Substitutions in a minibinder against a WapI family immunity protein

The surface covered by the binder is a patch of strands and loops, with a small contribution from a helix, on a WapI family immunity protein from Hymenobacteraceae. It mixes aromatic and aliphatic side chains with charged groups of both signs. All structures here are models, and every effect on binding is a prediction drawn from them, not a measurement.

Target sequence: MKVQNELKNRTIEVIVAESIKEDYPSYRLEVGLDTEIIKGSFRKHIWISLGDLENFISSLNELDKTRKGQAEIQGMSPGEFTLYFRAIDNLGHLAVGINLLEEDRIANDYSYDIKVEFQVDPTILPSVISDLRKIIE

Starting binder, a helical design of 82 residues: SKEKEVRMRLIFWVLGVLEDYSVDDPESQKKILDFAKKVIDNGGKYSEDDINEMIKDFDDDLKIMAHLLVKKLVENYKKLMQ

Predicted starting complex, target first:
Amino acid sequence: MKVQNELKNRTIEVIVAESIKEDYPSYRLEVGLDTEIIKGSFRKHIWISLGDLENFISSLNELDKTRKGQAEIQGMSPGEFTLYFRAIDNLGHLAVGINLLEEDRIANDYSYDIKVEFQVDPTILPSVISDLRKIIE
Amino acid sequence: SKEKEVRMRLIFWVLGVLEDYSVDDPESQKKILDFAKKVIDNGGKYSEDDINEMIKDFDDDLKIMAHLLVKKLVENYKKLMQ
Repeated sequence: MKVQNELKNRTIEVIVAESIKEDYPSYRLEVGLDTEIIKGSFRKHIWISLGDLENFISSLNELDKTRKGQAEIQGMSPGEFTLYFRAIDNLGHLAVGINLLEEDRIANDYSYDIKVEFQVDPTILPSVISDLRKIIE
Repeated sequence: SKEKEVRMRLIFWVLGVLEDYSVDDPESQKKILDFAKKVIDNGGKYSEDDINEMIKDFDDDLKIMAHLLVKKLVENYKKLMQ
């Protein structure tokens, strides 16, 4: 899944690197971010569950239909990954956002807190939903 | 169930700890994972004496990690159960 602004100079990319299909279905994500100022590939242990992915797709369908509210998915590790789409205004404008916390999990030695949001054309939502459904198949 | 979901989230978080600290040795990985699963399944209610008995055969570096891990597991358990 790749999400870009109109000018294609801001990109969030999400790739499924691993899948667990038994007992508790889950997917390991690799996240790419390129906003001209912040550029990197994040291969930390970002896992999402099938249940959270299904809820995210449902919320995206509602956002696409109503052009109101927000659709969000969080990683299984608390507070470390959030991806969302939100209505900016009543005129149908949409934003995509990502929150990434890269920190020392047990010793508190360092913390990197990255928050990026940019406007996207709302007509991308059907293709985003389609790409996310393909992860489940 | 909510308990199974919380357990799985905590296990995935522990896998991240092993990666962060480059615990590449399969025996050490197994020691930390088995220990963490016991702490999670007990709801983090083990005393310090219980923890010390459980890890008594760990290397000194693994003992330090185990003590830090218990503290963070309890914190994360509370966040997820709220």

Each mutant is compared with the baseline, the best design up to that point. The first baseline is the starting binder, which cannot be placed on the target with confidence.

Glutamine in place of the binder's Met8 is predicted to leave binding about as it is. Gln8, in helix 1, rests against the target's Tyr24 and Met76, but the starting model offers no reliable contacts for comparison. Met8 stays.

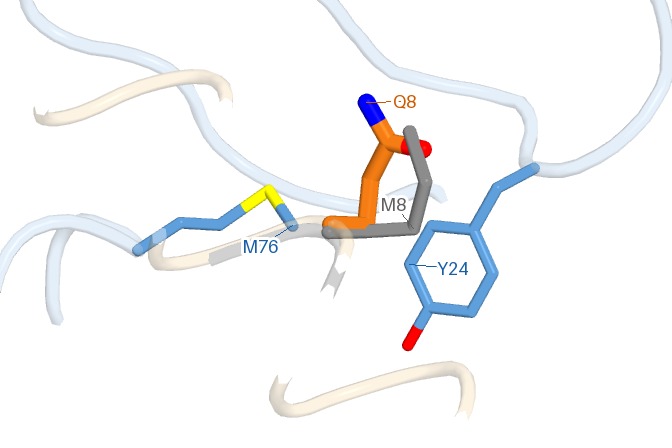
Glutamine in place of Met8 near target Tyr24 and Met76, with the old side chain gray, the new one orange and target residues blue. Each close-up shows one of several predicted models, with close polar atoms joined by dashes; the text follows the consensus of the predictions, so the two can differ.

With glutamine in place of Asp20, also in helix 1, predicted binding improves greatly. The binder now has a defined position, with Gln20 lying along the target's Arg105 and hydrogen bonding to Glu102, Tyr110 and the backbone of Glu103 and Arg105. A longer, neutral amide that both donates and accepts hydrogen bonds probably suits this acid-rich stretch better than a short carboxylate. This mutant becomes the baseline.

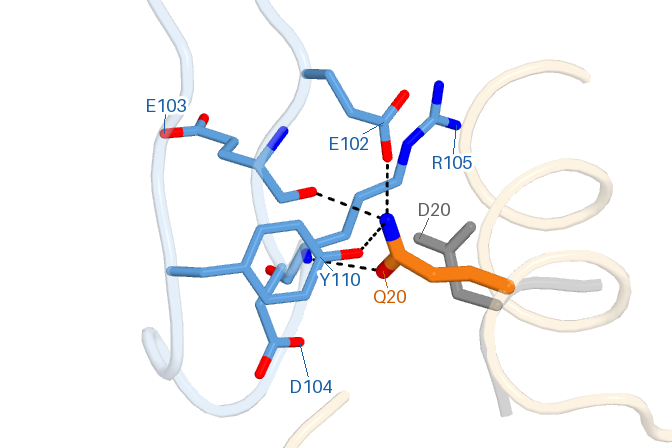
Glutamine in place of Asp20, with target residues Glu102 to Arg105 and Tyr110.

The mutant with leucine in place of Glu19 is expected to be less able to bind. Glu19 forms a salt bridge with the target's Arg28, whereas leucine only grazes Arg28 and His45. New contacts from the binder's Leu15 and Met65 apparently do not make up for the lost charge pair and the separation of its Phe12 from target Ile20. Glu19 is retained.

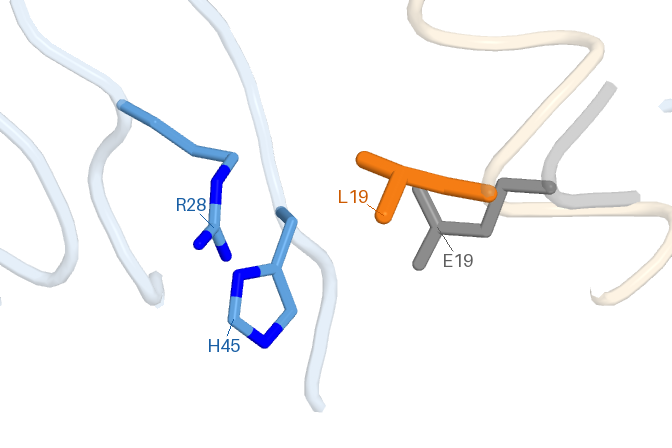
Leucine in place of Glu19, with target Arg28 and His45.

Aspartate in place of Lys72, in helix 4, leaves the design a far weaker binder in the model. Lys72 lies across the target's Arg105 and Ile106 and hydrogen bonds to Asn108. The mutant has no reliable placement, so the cause is uncertain, but a short acid plausibly supplies neither the reach nor the donor group of lysine. It is discarded.

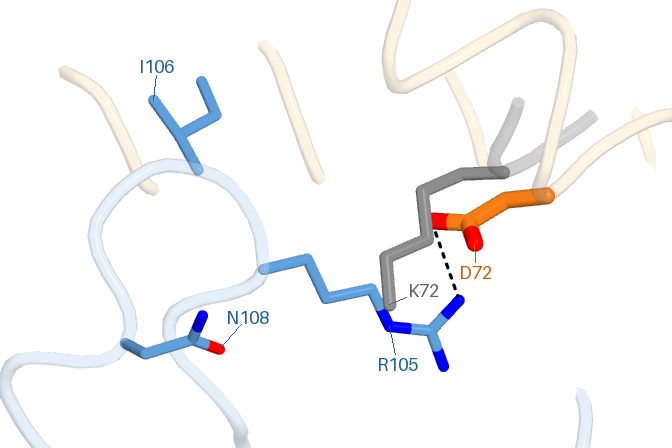
Aspartate in place of Lys72, with target Arg105, Ile106 and Asn108.

Glutamate in place of Lys72 leaves the predicted hold on the target looser. Glu72 still touches target Ile106 but loses Arg105 and the bond to Asn108, while the binder's Tyr21 gains contact with target Asp104. Extra length may explain why glutamate costs less than aspartate, though neither acid can donate a hydrogen bond. Lys72 stays.

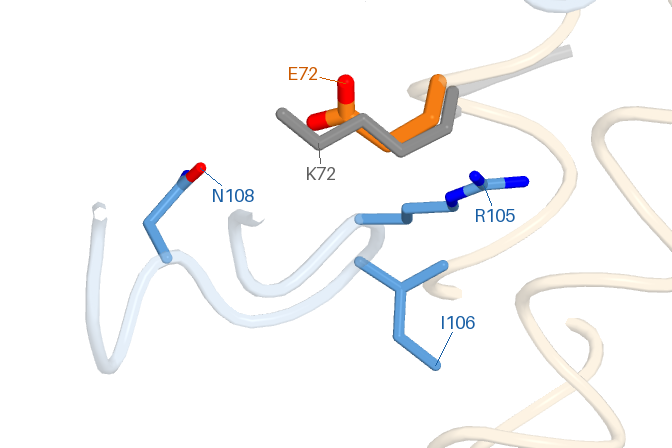
Glutamate in place of Lys72, with target Arg105, Ile106 and Asn108.

Tryptophan in place of Glu5, early in helix 1, has little computed effect on binding. Both side chains only brush the target's Tyr24, so the large ring finds no new surface to cover. The binder's Lys4 gains contact with Tyr24 and its Lys72 loses contact with Arg105. The baseline is unchanged.

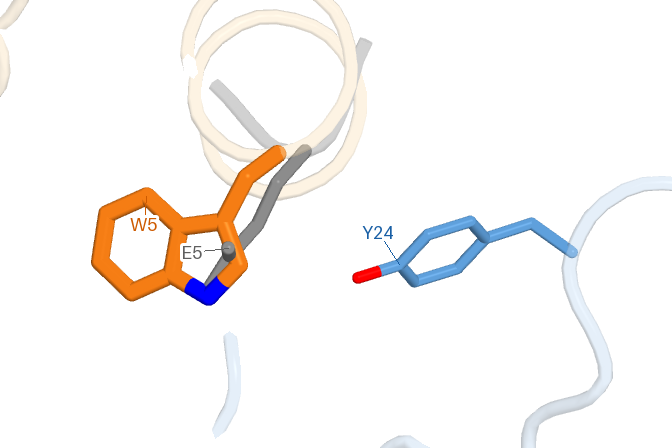
Tryptophan in place of Glu5, with target Tyr24.

With leucine in place of Gly16, predicted binding improves. Glycine hardly reaches the target's Arg105, but leucine fits against His45, Trp47 and Arg105, and its backbone hydrogen bonds to Arg105. It probably fills a gap, and it also favors a helix more than glycine does. Nearby, the binder's Trp13 trades a backbone hydrogen bond with Arg105 for a bond to Glu80 and contact with Ile106. The binder's Glu19 gains a bond to His45, and its Gln20 loses the one to Glu102. Leu16 joins the baseline.

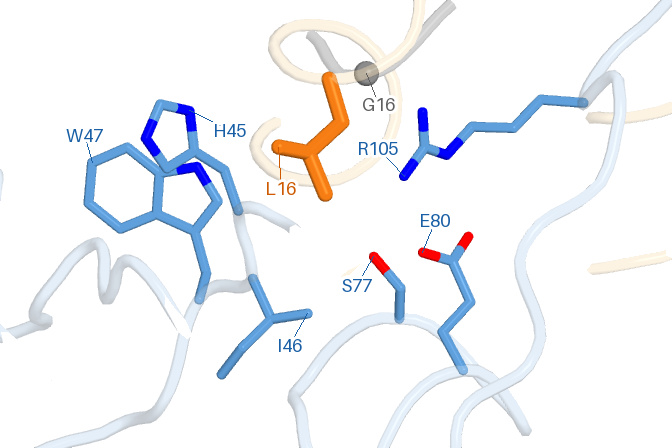
Leucine in place of Gly16, with target residues including His45, Trp47, Glu80 and Arg105.

The mutant with phenylalanine in place of Tyr21 is expected to bind less well. The ring still meets the target's Ile106, but the hydrogen bond to Asp104 goes with the hydroxyl, and the binder's Trp13 slips off Ile106. This helix 1 position seems to need the polar tip as well as the ring, and Tyr21 is kept.

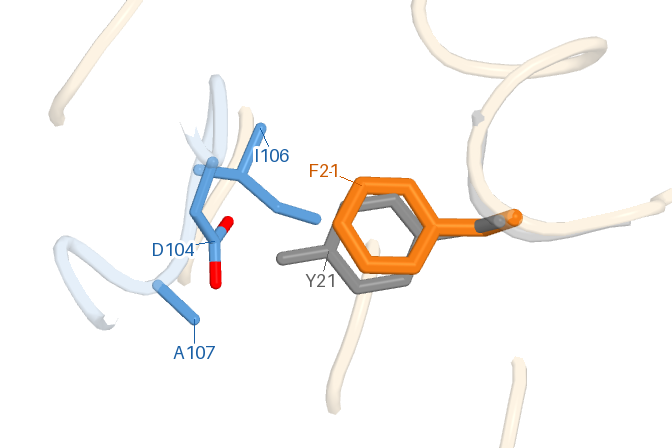
Phenylalanine in place of Tyr21, with target Asp104, Ile106 and Ala107.

Phenylalanine in place of Glu19 gives a much weaker binder by prediction. In this baseline Glu19 touches and hydrogen bonds to the target's His45, while the mutant cannot be positioned reliably. Together with the leucine result, this suggests that nonpolar side chains suit the site beside His45 and Arg28 poorly. Glu19 stays.

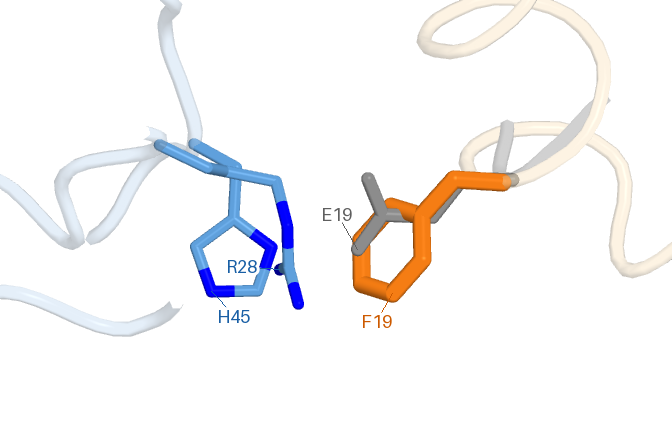
Phenylalanine in place of Glu19, overlaid on the baseline's pose, with target Arg28 and His45.

Histidine in place of Phe12, in helix 1, tightens the modeled hold on the target. Phenylalanine contacts the target's Ile20, Ser26, Trp47 and Met76. Histidine gives up Ile20, keeps the others and adds a hydrogen bond to Ser26. A ring that also satisfies the serine hydroxyl appears to be the better match, and His12 is carried forward.

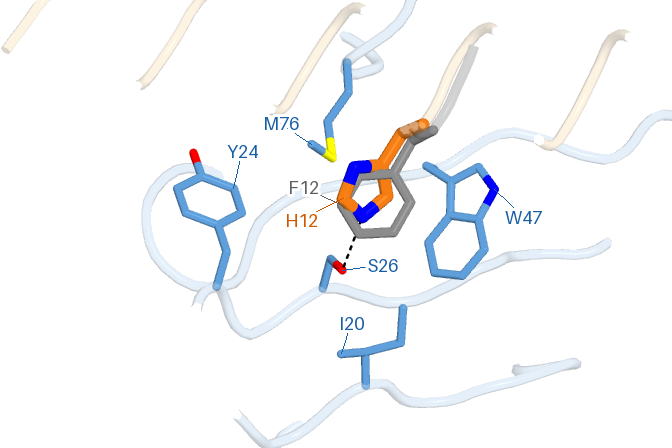
Histidine in place of Phe12, with target Ile20, Tyr24, Ser26, Trp47 and Met76.

Arginine in place of both Glu19 and Lys72 is predicted to weaken binding sharply. Arg19 loses the salt bridge to target Arg28 and the hydrogen bond to His45, and puts a positive charge beside Arg28. Arg72 keeps the lysine's contacts and adds a bond to the target's Arg105 backbone. Elsewhere, the binder's Trp13 leaves Ile106 and its Leu16 loses the backbone bond to Arg105. Repulsion at position 19 is the likelier cause, but neither substitution is tested alone, and both are dropped.

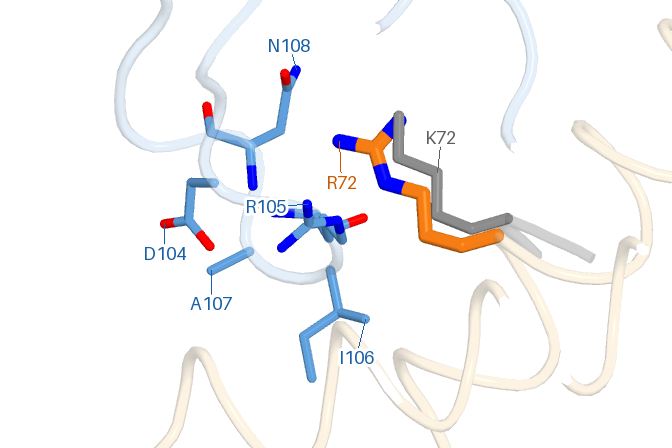
Arginine in place of Lys72, with target residues Asp104 to Asn108.

With aspartate in place of Gln20, restoring the starting residue, predicted binding deteriorates greatly. Asp20 forms a salt bridge with the target's Arg105, but the hydrogen bonds to Tyr110 and the loop backbone disappear, as does the backbone bond from the binder's Leu16. The charge pair appears to be a poor exchange for that network. Gln20 stays.

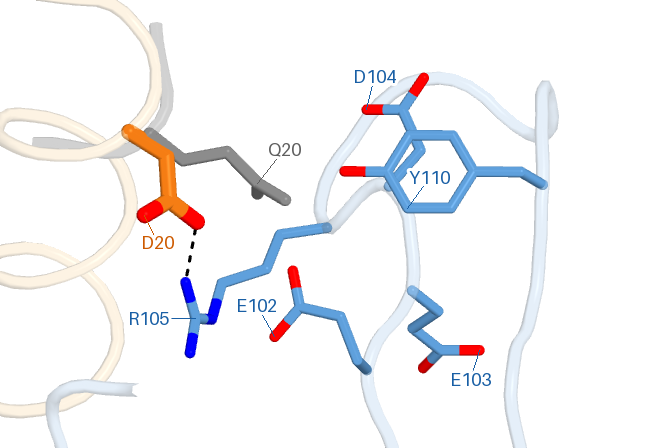
Aspartate in place of Gln20, with target residues Glu102 to Arg105 and Tyr110.

The mutant with arginine in place of Leu15, in helix 1, is expected to bind about as well as the baseline. Either side chain lies against the target's Trp47. The binder's Arg9 gains a hydrogen bond to the backbone of target Met76, while contacts with target Ser26, Ser77 and Pro78 are lost. The substitution is not adopted here.

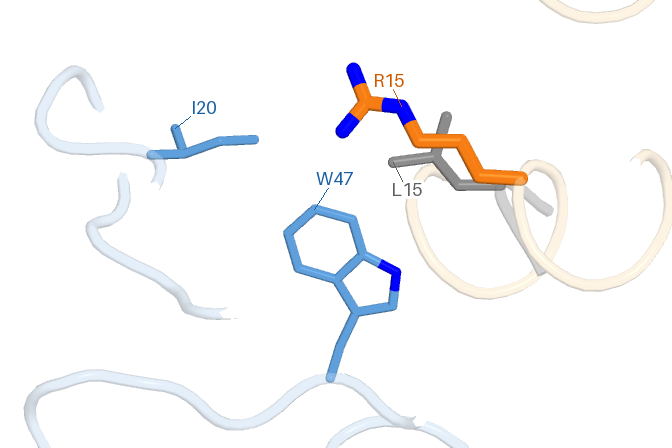
Arginine in place of Leu15, with target Ile20 and Trp47.

Phenylalanine in place of His12, together with asparagine in place of Gln20, leaves a far weaker binder in the model. Phe12 regains target Ile20 but loses the bond to Ser26. Asn20 bonds only to Arg105, apparently too short to reach Tyr110 and the loop backbone. The binder's Leu15 and Leu16 also lose contacts. Both substitutions may contribute, and neither is kept.

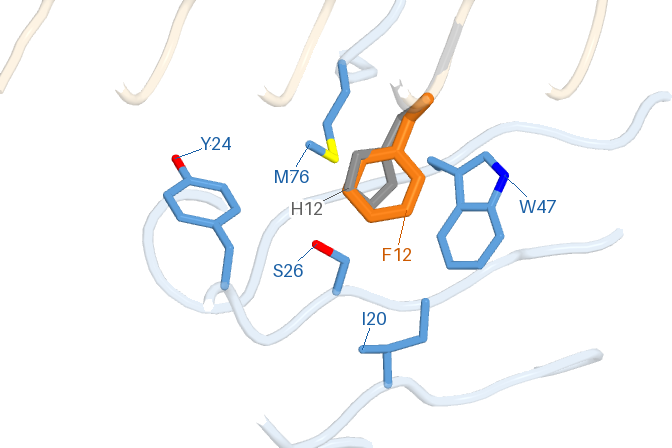
Phenylalanine in place of His12, with target Ile20, Tyr24, Ser26, Trp47 and Met76.

Aspartate in place of Glu5, combined with arginine in place of Leu15, makes the predicted hold tighter. Asp5 touches and hydrogen bonds to target Tyr24, as Glu5 does in this baseline, and Arg15 stays against Trp47. The binder's Lys4 gains contact with Tyr24, and its Trp13 loses Ser77. These small shifts do not clearly explain the gain. Since Arg15 alone makes little difference, the benefit may come from Asp5 or from the pairing. Both enter the baseline.

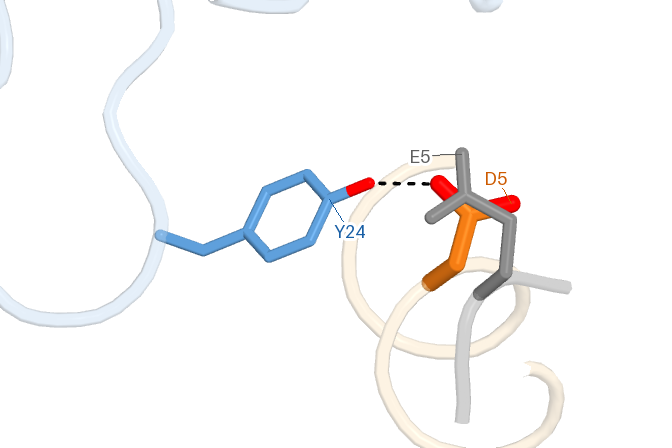
Aspartate in place of Glu5, with target Tyr24.

Arginine in place of Lys4, in helix 1, is predicted to leave binding much as it is. Both form a salt bridge with the target's Asp23. Arginine adds close contact and a backbone hydrogen bond there but gives up Tyr24, which may be an even trade. Lys4 stays.

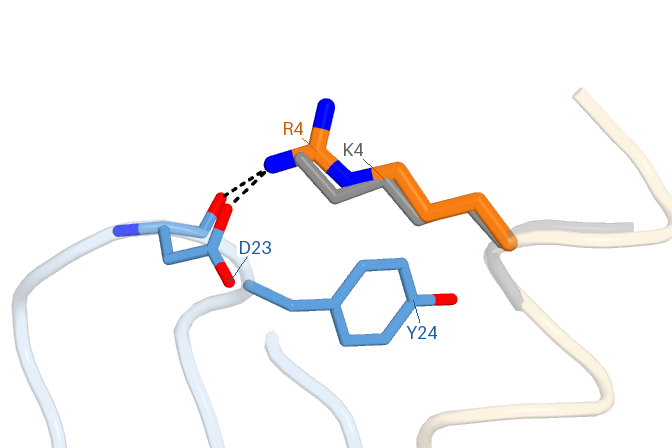
Arginine in place of Lys4, with target Asp23 and Tyr24.

The best design overall carries Asp5, His12, Arg15, Leu16 and Gln20. Its modeled interface is confident, and it is predicted to bind far better than the starting binder.

Final sequence: SKEKDVRMRLIHWVRLVLEQYSVDDPESQKKILDFAKKVIDNGGKYSEDDINEMIKDFDDDLKIMAHLLVKKLVENYKKLMQ

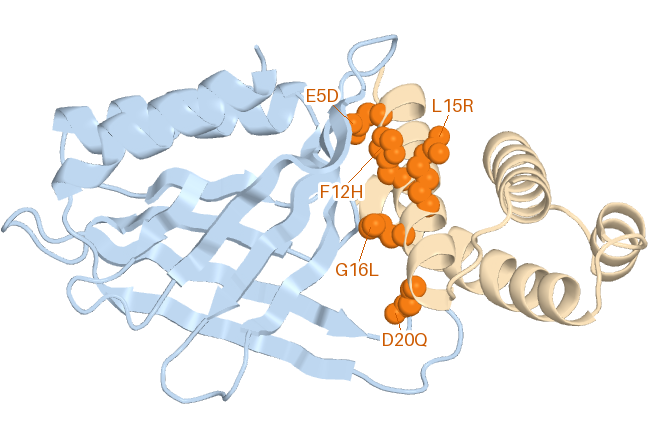
The final complex, with the target pale blue, the binder pale orange and side chains that differ from the start as orange spheres.

The predictions favor a binder whose helix 1 carries most of the interface, supported by helix 4 along the target's Arg105 to Asn108 loop and at Pro78. They favor glutamine at binder position 20 for hydrogen bonds to that loop's approach and to Tyr110, and leucine at 16 to fill the space by His45, Trp47 and Arg105. Polar rings do best at 12 and 21, with histidine facing target Ser26 and tyrosine facing Asp104. Glutamate is preferred at 19, beside target Arg28 and His45, and lysine at 72, reaching Asn108. Binder positions 4, 5 and 15 are more tolerant, with a preference for Asp5 and Arg15 together. The models argue against nonpolar and probably positive side chains at 19, acids at 72, shorter side chains at 20, glycine at 16, and phenylalanine at 12 or 21.